Editing a minibinder against a C39 family peptidase

The starting design is a helical minibinder of 85 residues that lays its first and third helices against a C39 family peptidase from Gammaproteobacteria.

Target sequence: ESMQERRYRNVVRQHTDYSCGAAALATILRHAYHLDTDEATVIEGMMGVSDPALVAERGFSLLDIKRYVESLGMRGRGYRIDETRLRTLRVPGLVLMDVRGFRHFVVLTQVRTGIVEVADPILGNRSLALPEFLAAWPSRAVFVV

Starting design: SEEEARAVERAIKAMRRHAEEALREARRRGSSPEIQARFKEIDDRLLRVLEALRTANPEEVKRLKEEASEYFWELFRVIREAARE

Predicted complex (target, then binder):
Amino acid sequence: ESMQERRYRNVVRQHTDYSCGAAALATILRHAYHLDTDEATVIEGMMGVSDPALVAERGFSLLDIKRYVESLGMRGRGYRIDETRLRTLRVPGLVLMDVRGFRHFVVLTQVRTGIVEVADPILGNRSLALPEFLAAWPSRAVFVV
Amino acid sequence: SEEEARAVERAIKAMRRHAEEALREARRRGSSPEIQARFKEIDDRLLRVLEALRTANPEEVKRLKEEASEYFWELFRVIREAARE
């Protein structure tokens, strides 16, 4: 297994600047819920519930993601959580990171003492120090399917 | 309204930027001439919609937005096809 294969193991990669939400959701659906899906399938589904004009300007939104998840018969819920609740989270969650103004969806896969594991549709699996993650996560919101 | 037309114009310009980037990436990766031509055609069609928008009445603005939206969704499909090459 190559270094690149390990970095992207269990990560659905995004293929466009505006599809990180779709790729992140596909990671959750494929690897946490074992659905046979990929970025393209999720994008096509979200196209049915999205405004293309808004997608072109800002990418797929959490609202687009929620609508699509509900169309699959699942329930998505957004929670605003603090650090204590973050440490007790036991399911993968979709979070929107903001690094110097670049907003980007990743999958929060695990929280350990001082370390946050994410599946990033661009960069692959990454470990972040907890203070670094908190600084890049101003909303404190997590979306759970 | 004039506000709606401006919002549609902004969106179509964003769609064109995405099509232009897709074409640049296709060229960099050496995608087939057919794939490159499809990206170029999508951008050309979006440009024609943008030009038509200049003189559009409110009903035409809505129709042009829908037309551009179809081209933008086609962009996703071509990107998917390019990835299979």

Everything here, structures and binding outcomes alike, is predicted by computer rather than measured.

On helix 1, binder A11, A14, M15 and H18 follow the target helix spanning P52 to E57. On helix 3, binder F72, W73 and F76 cover a largely hydrophobic surface that includes target Y18, I43, M47, P52 and V55. Binder R10, K65 and R80 form salt bridges with target E57, D51 and E44, respectively. Each design is made from the current lead, initially this one, and its edits carry forward only if it improves on that lead.

1. A11E/E21N changes binder A11, which rests on target A53 and makes a backbone hydrogen bond to E57, and binder E21, which lies near the like charge of target D17. Honestly, the mutant looks like a big step backward in predicted binding. No reliable pose emerges. A new carboxylate beside target E57 may be repelled, though either edit could be responsible.

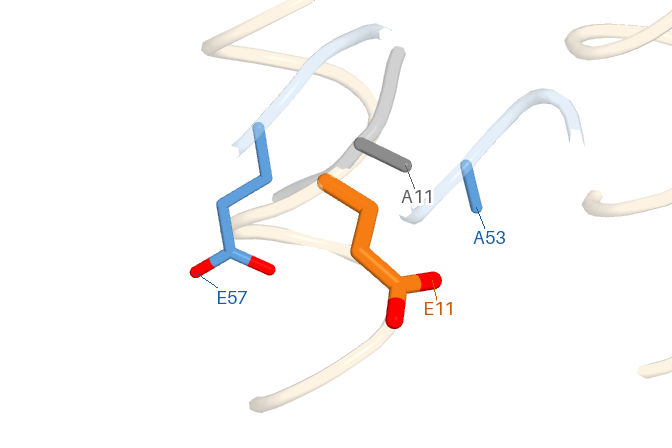
A11E near target A53 and E57, with the old side chain gray, the new one orange and target residues blue. Here and below, any dashes link polar atoms that lie close in one sampled model; the discussion ignores those that don't recur across predictions.

2. A14L/F72R replaces an alanine touching target A56 and E57 and a phenylalanine nestled among target Y18, P52, V55 and A56. The pair is predicted to weaken binding sharply. The binder's placement becomes uncertain, and I suspect the cost of burying arginine's charge on a nonpolar patch.

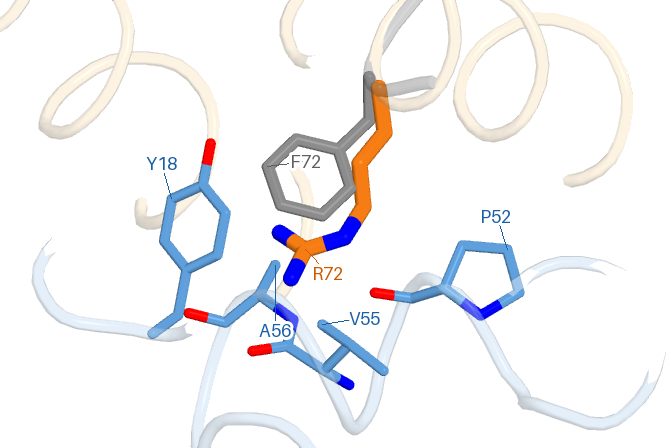
F72R overlaid on the earlier pose, with target Y18, P52, V55 and A56.

3. A14E/F76Y edits the same alanine along with binder F76, which contacts target Y18, I43 and F60. The computed verdict is greatly reduced binding, with no dependable pose. Glutamate could repel target E57, while tyrosine's hydroxyl might lack a partner in these greasy surroundings.

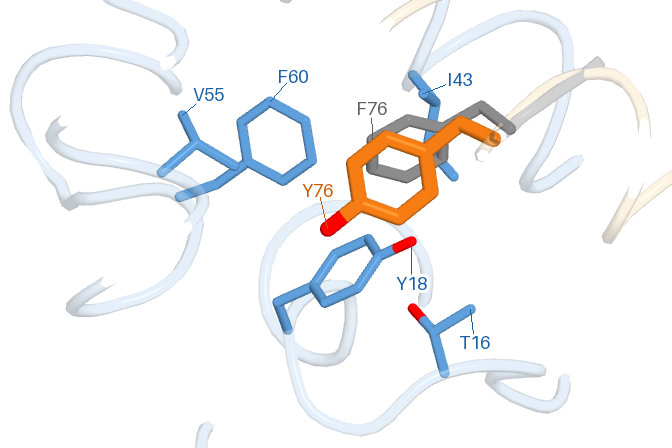
F76Y overlaid on the earlier pose, with target Y18, I43 and F60.

4. A11L/F72Q enlarges the alanine on target A53 and puts an amide in place of the ring between target Y18 and P52. Against the current lead, this is predicted to be a far poorer binder. It finds no settled position; crowding at the first site and lost hydrophobic packing at the second are both plausible.

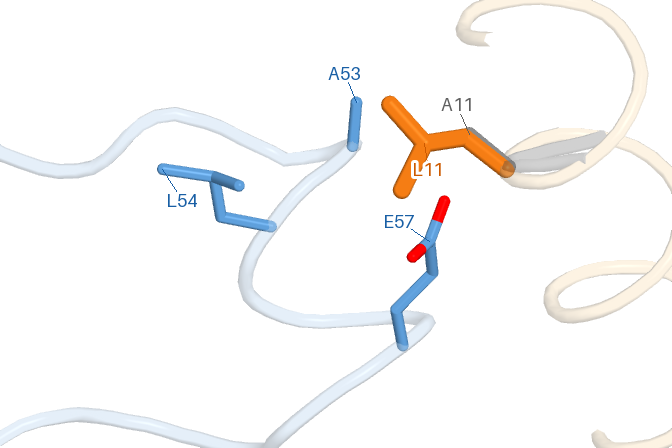
A11L overlaid on the earlier pose, with target A53, L54 and E57.

5. E21W/W73Y changes the glutamate near target D17 and the tryptophan lying across target M47, P52 and V55. Frankly, the prediction looks like a major setback. There is no trustworthy interface to inspect. Tyrosine may cover that patch less fully than an indole, but the bulky newcomer at binder position 21 is also suspect.

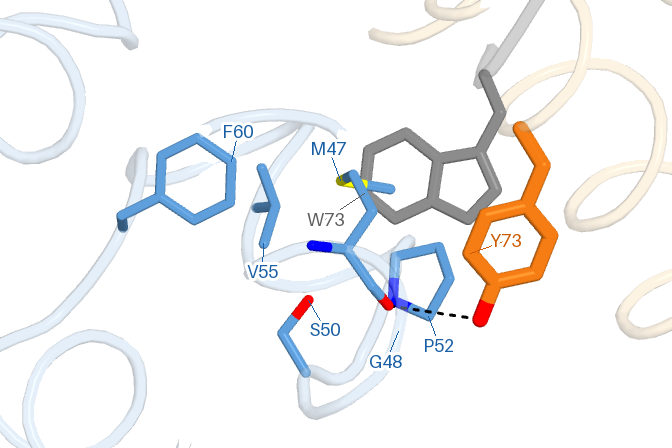
W73Y with target M47, P52, V55 and F60.

6. I79V/A83L moves to the end of helix 3, where binder I79 grazes target T16 and Y18 and binder A83 has no consistent partner. The edits greatly improve predicted binding, and this becomes the current lead. V79 just brushes target T16, while L83 now packs against target H15. Leucine's longer reach probably extends the interface onto that loop, although the valine may contribute too.

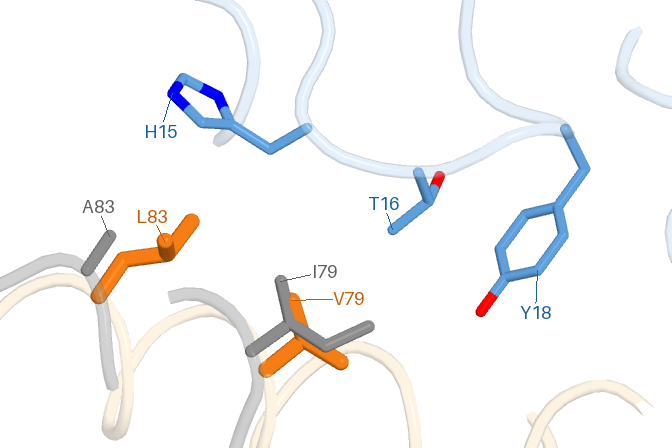
I79V/A83L with target H15, T16 and Y18.

7. A11L/E21T alters the alanine against target A53 and the glutamate near target D17. The modelled verdict is much weaker binding, without a convincing pose. Leucine may be too large for that close approach, and the beta-branched threonine is also a poor helix former.

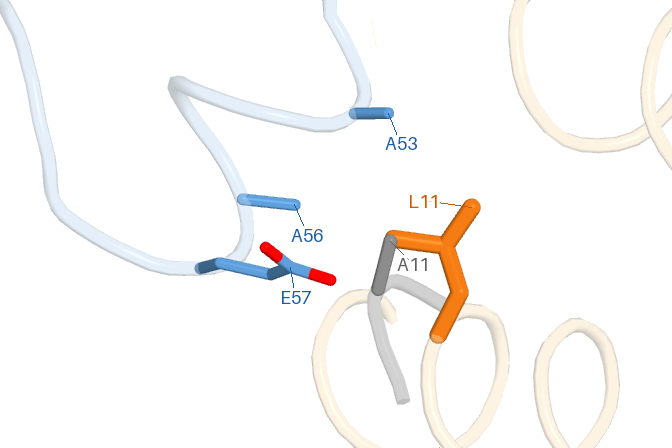
A11L with target A53, A56 and E57.

8. A11L/A14Y enlarges two binder alanines that together face target A53, A56 and E57. Compared with the current lead, it is expected to bind far less well. The complex is poorly defined. Added bulk on successive turns might hold the helices apart, but this doesn't show that both positions must be small.

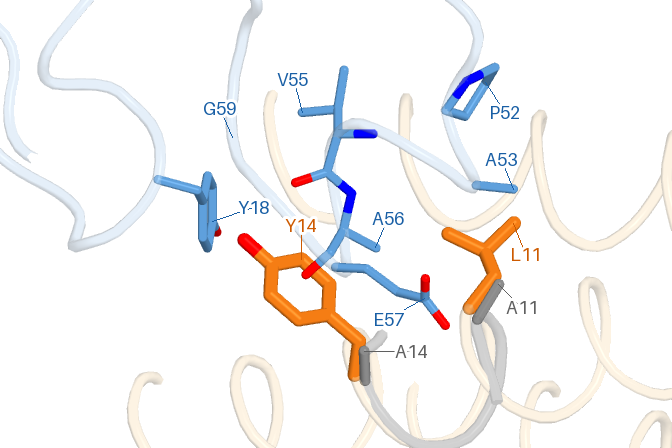
A11L/A14Y overlaid on the earlier pose, with target A53, A56 and E57.

9. F72M/F76R removes two binder rings, the first on target Y18, P52, V55 and A56, the second now on target I43. In the prediction, this mutant looks like a long step backward. It cannot be placed with confidence. Methionine keeps the hydrophobicity but loses the flat face, and arginine brings charge to a nonpolar surface; either could hurt.

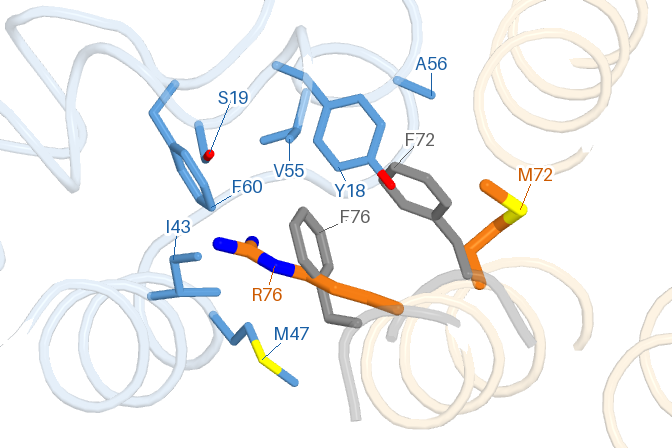
F72M/F76R overlaid on the earlier pose, with target Y18, I43, V55 and A56.

10. E21A/L83F trims the glutamate near target D17 and makes the leucine on target H15 aromatic. Together they weaken predicted binding severely. A21 has no lasting contact and F83 only skims target H15, although binder F76 picks up target M47. The rigid ring may fit the loop less well than leucine, and relieving the apparent charge repulsion is evidently no rescue.

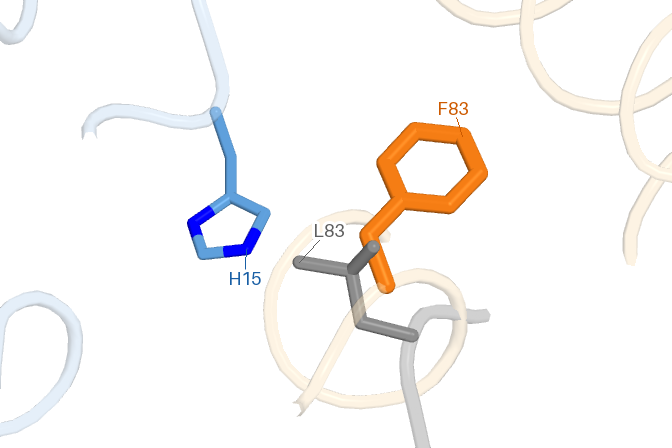
L83F beside target H15.

11. H18S/F76G changes binder H18, which packs against target Y18 and A56 and hydrogen bonds to the latter's backbone, and the phenylalanine on target I43. The verdict is a steep fall in predicted binding. No clear pose remains. Serine is probably too short to stand in for histidine, while glycine gives up both packing and helix stability.

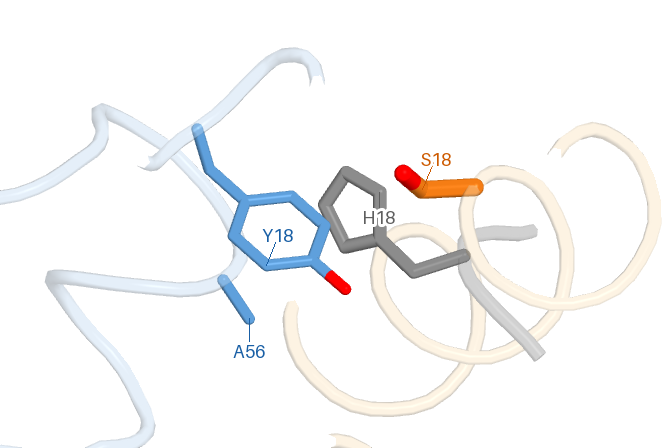
H18S overlaid on the earlier pose, with target Y18 and A56.

12. R10N/W73A replaces the arginine paired with target E57 and the tryptophan covering target M47, P52, V55 and F60. Against the current lead, the result is predicted to be a much poorer binder. The docking is unreliable, presumably because a salt bridge and a broad hydrophobic contact go at once.

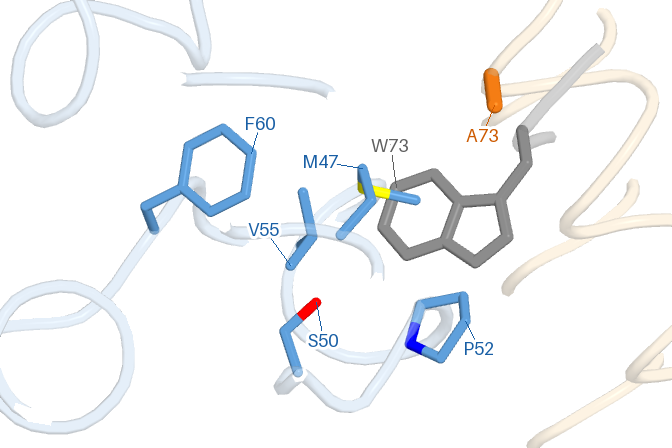
W73A with target M47, P52, V55 and F60.

13. A14E/K65N edits the alanine on target A56 and E57 and the lysine bridging to target D51. Honestly, predicted binding looks far worse, and the binder's position is unresolved. Both edits make the binder more negative opposite acidic target residues, so electrostatics is a reasonable guess.

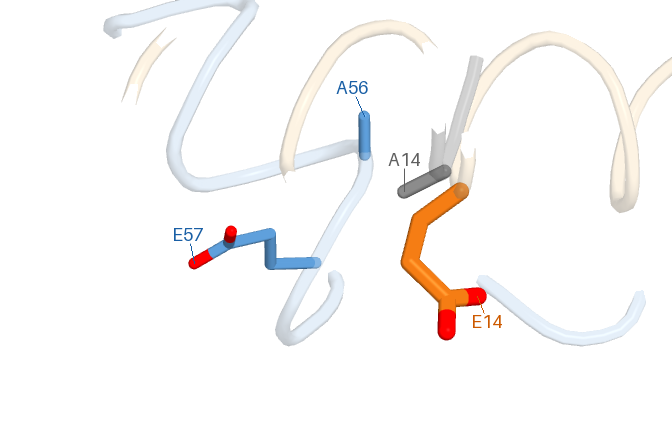
A14E overlaid on the earlier pose, with target A56 and E57.

14. H18Y/R77V swaps the histidine bonded to the backbone of target A56 and an arginine that lightly touches target M47. The pair is computed to weaken binding drastically, leaving no credible pose. I lean toward the histidine as the cause, since the longer tyrosine would struggle to reproduce its hydrogen bond, but valine could also unsettle helix 3.

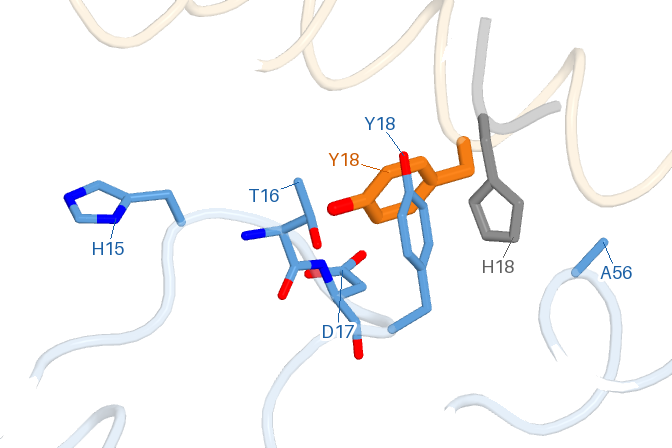
H18Y overlaid on the earlier pose, with target D17, Y18 and A56.

15. A11R/F72M returns to the alanine on target A53 and the ring among target Y18, P52, V55 and A56. The predicted verdict is heavily reduced binding. Without a firm pose, I can only infer that arginine crowds the target helix, that methionine is a poor substitute for the ring, or both.

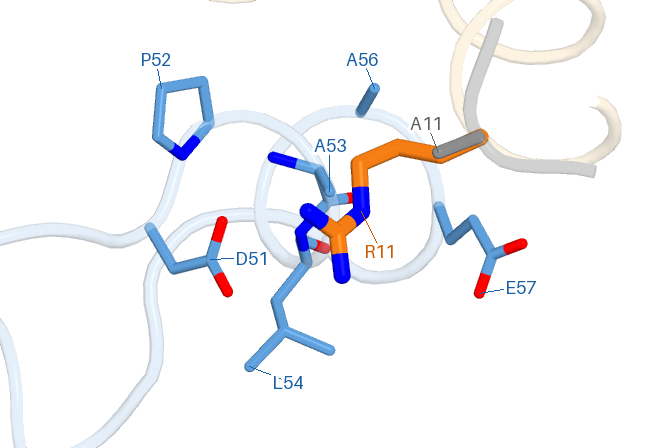
A11R overlaid on the earlier pose, with target D51, A53 and E57.

16. E20Q/Y71L changes one residue on each of the binder's contacting helices, neither in regular touch with the target. Against the current lead, it is predicted to be a better binder, so both edits carry forward. Q20 and L71 also stay clear of the target, but binder F76 gains contacts with target E44 and M47. The helices may settle differently; the contacts offer no direct explanation.

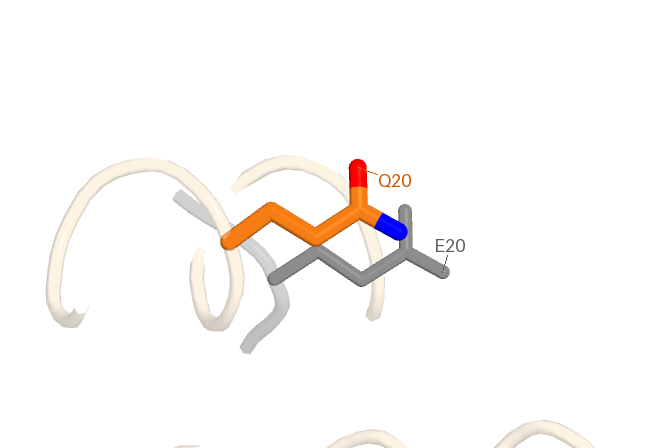
E20Q, with no target residue near enough to draw.

17. F76V/E81A shrinks the phenylalanine now against target A40, I43, E44 and M47, and a glutamate with no stable target contact. This mutant looks like an improvement in predicted binding and becomes the current lead. V76 sits against target Y18 and M47, and binder R77 now packs against that methionine too. A compact hydrophobe may seat the helix more comfortably, while alanine may stabilize it; the two effects can't be separated.

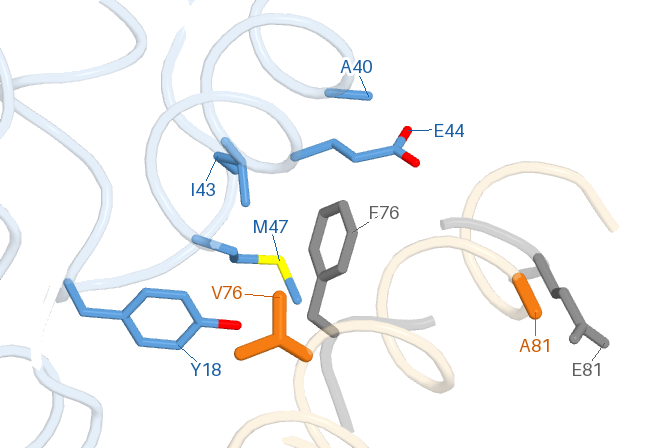
F76V/E81A with target Y18, A40, I43, E44 and M47.

18. A7Q/A14M lengthens two alanines, the first scarcely reaching target E57, the second lying on target A56 and E57. The edits have essentially no effect on predicted binding and are not kept. Q7 makes no persistent contact, and M14 retains target E57 but loses A56. Binder position 14 can apparently take a longer side chain, perhaps when it is flexible and uncharged.

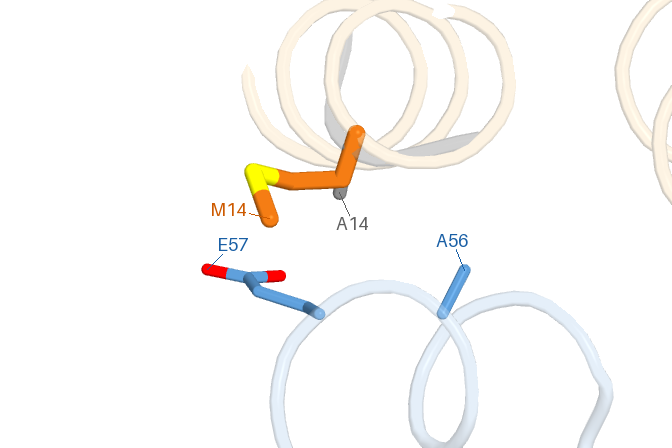
A14M with target A56 and E57.

19. H18R/V79R puts arginines in place of the histidine on target Y18 and A56 and the valine brushing target T16 and Y18. The computed verdict is far weaker binding. Yet R18 keeps the packing and the backbone hydrogen bond, and R79 rests on target T16. Elsewhere, binder A11 regains its hydrogen bond to target E57 and binder R77 pairs with target E44, while binder K65 loses target D51 and binder E21 approaches target D17. Those last two changes may reflect an unfavorable shift, but the contacts don't fully explain so large a loss.

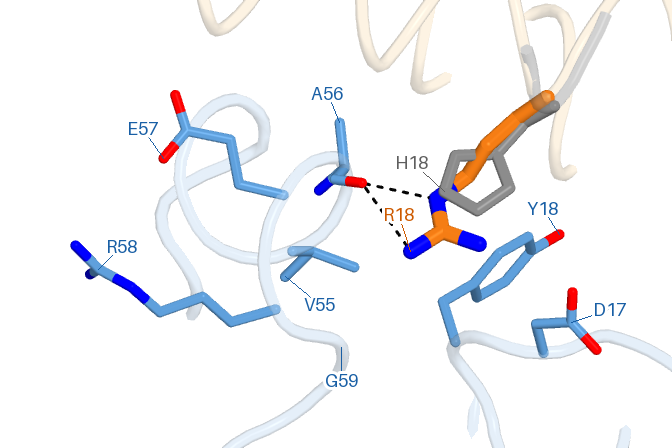
H18R with target D17, Y18, A56 and E57.

The best overall is design 17, which carries E20Q/Y71L/F76V/I79V/E81A/A83L. Its interface is confidently modelled, and it is predicted to bind far better than the start.

Final design: SEEEARAVERAIKAMRRHAQEALREARRRGSSPEIQARFKEIDDRLLRVLEALRTANPEEVKRLKEEASELFWELVRVVRAALRE

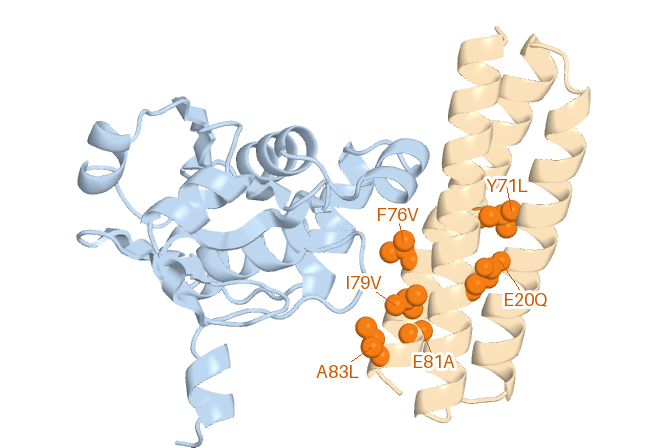
The whole final complex, with the target pale blue, the binder pale orange and side chains that differ from the start as orange spheres.

Since edits always came in pairs, what this target wants at any one position is an inference. The predictions favor a hydrophobic center, with binder F72 and W73 spreading their rings over target Y18, M47, P52, V55 and A56, and binder H18 hydrogen bonding to the backbone of target A56. Around it, they favor keeping binder R10, K65 and R80 positive opposite target E57, D51 and E44. Alanine appears to suit binder position 11, whereas position 14 also tolerates methionine.

Toward the end of helix 3, the predictions favor aliphatic side chains: valines at binder positions 76 and 79, and a leucine at 83 to reach target H15. Residues off the interface, such as binder Q20 and L71, can matter as well. The predictions argue against bulk at binder position 11, acids facing target E57, charge in the hydrophobic center, and replacing binder H18, F72 or W73. They also give no support to removing binder E21, however awkward it looks beside target D17.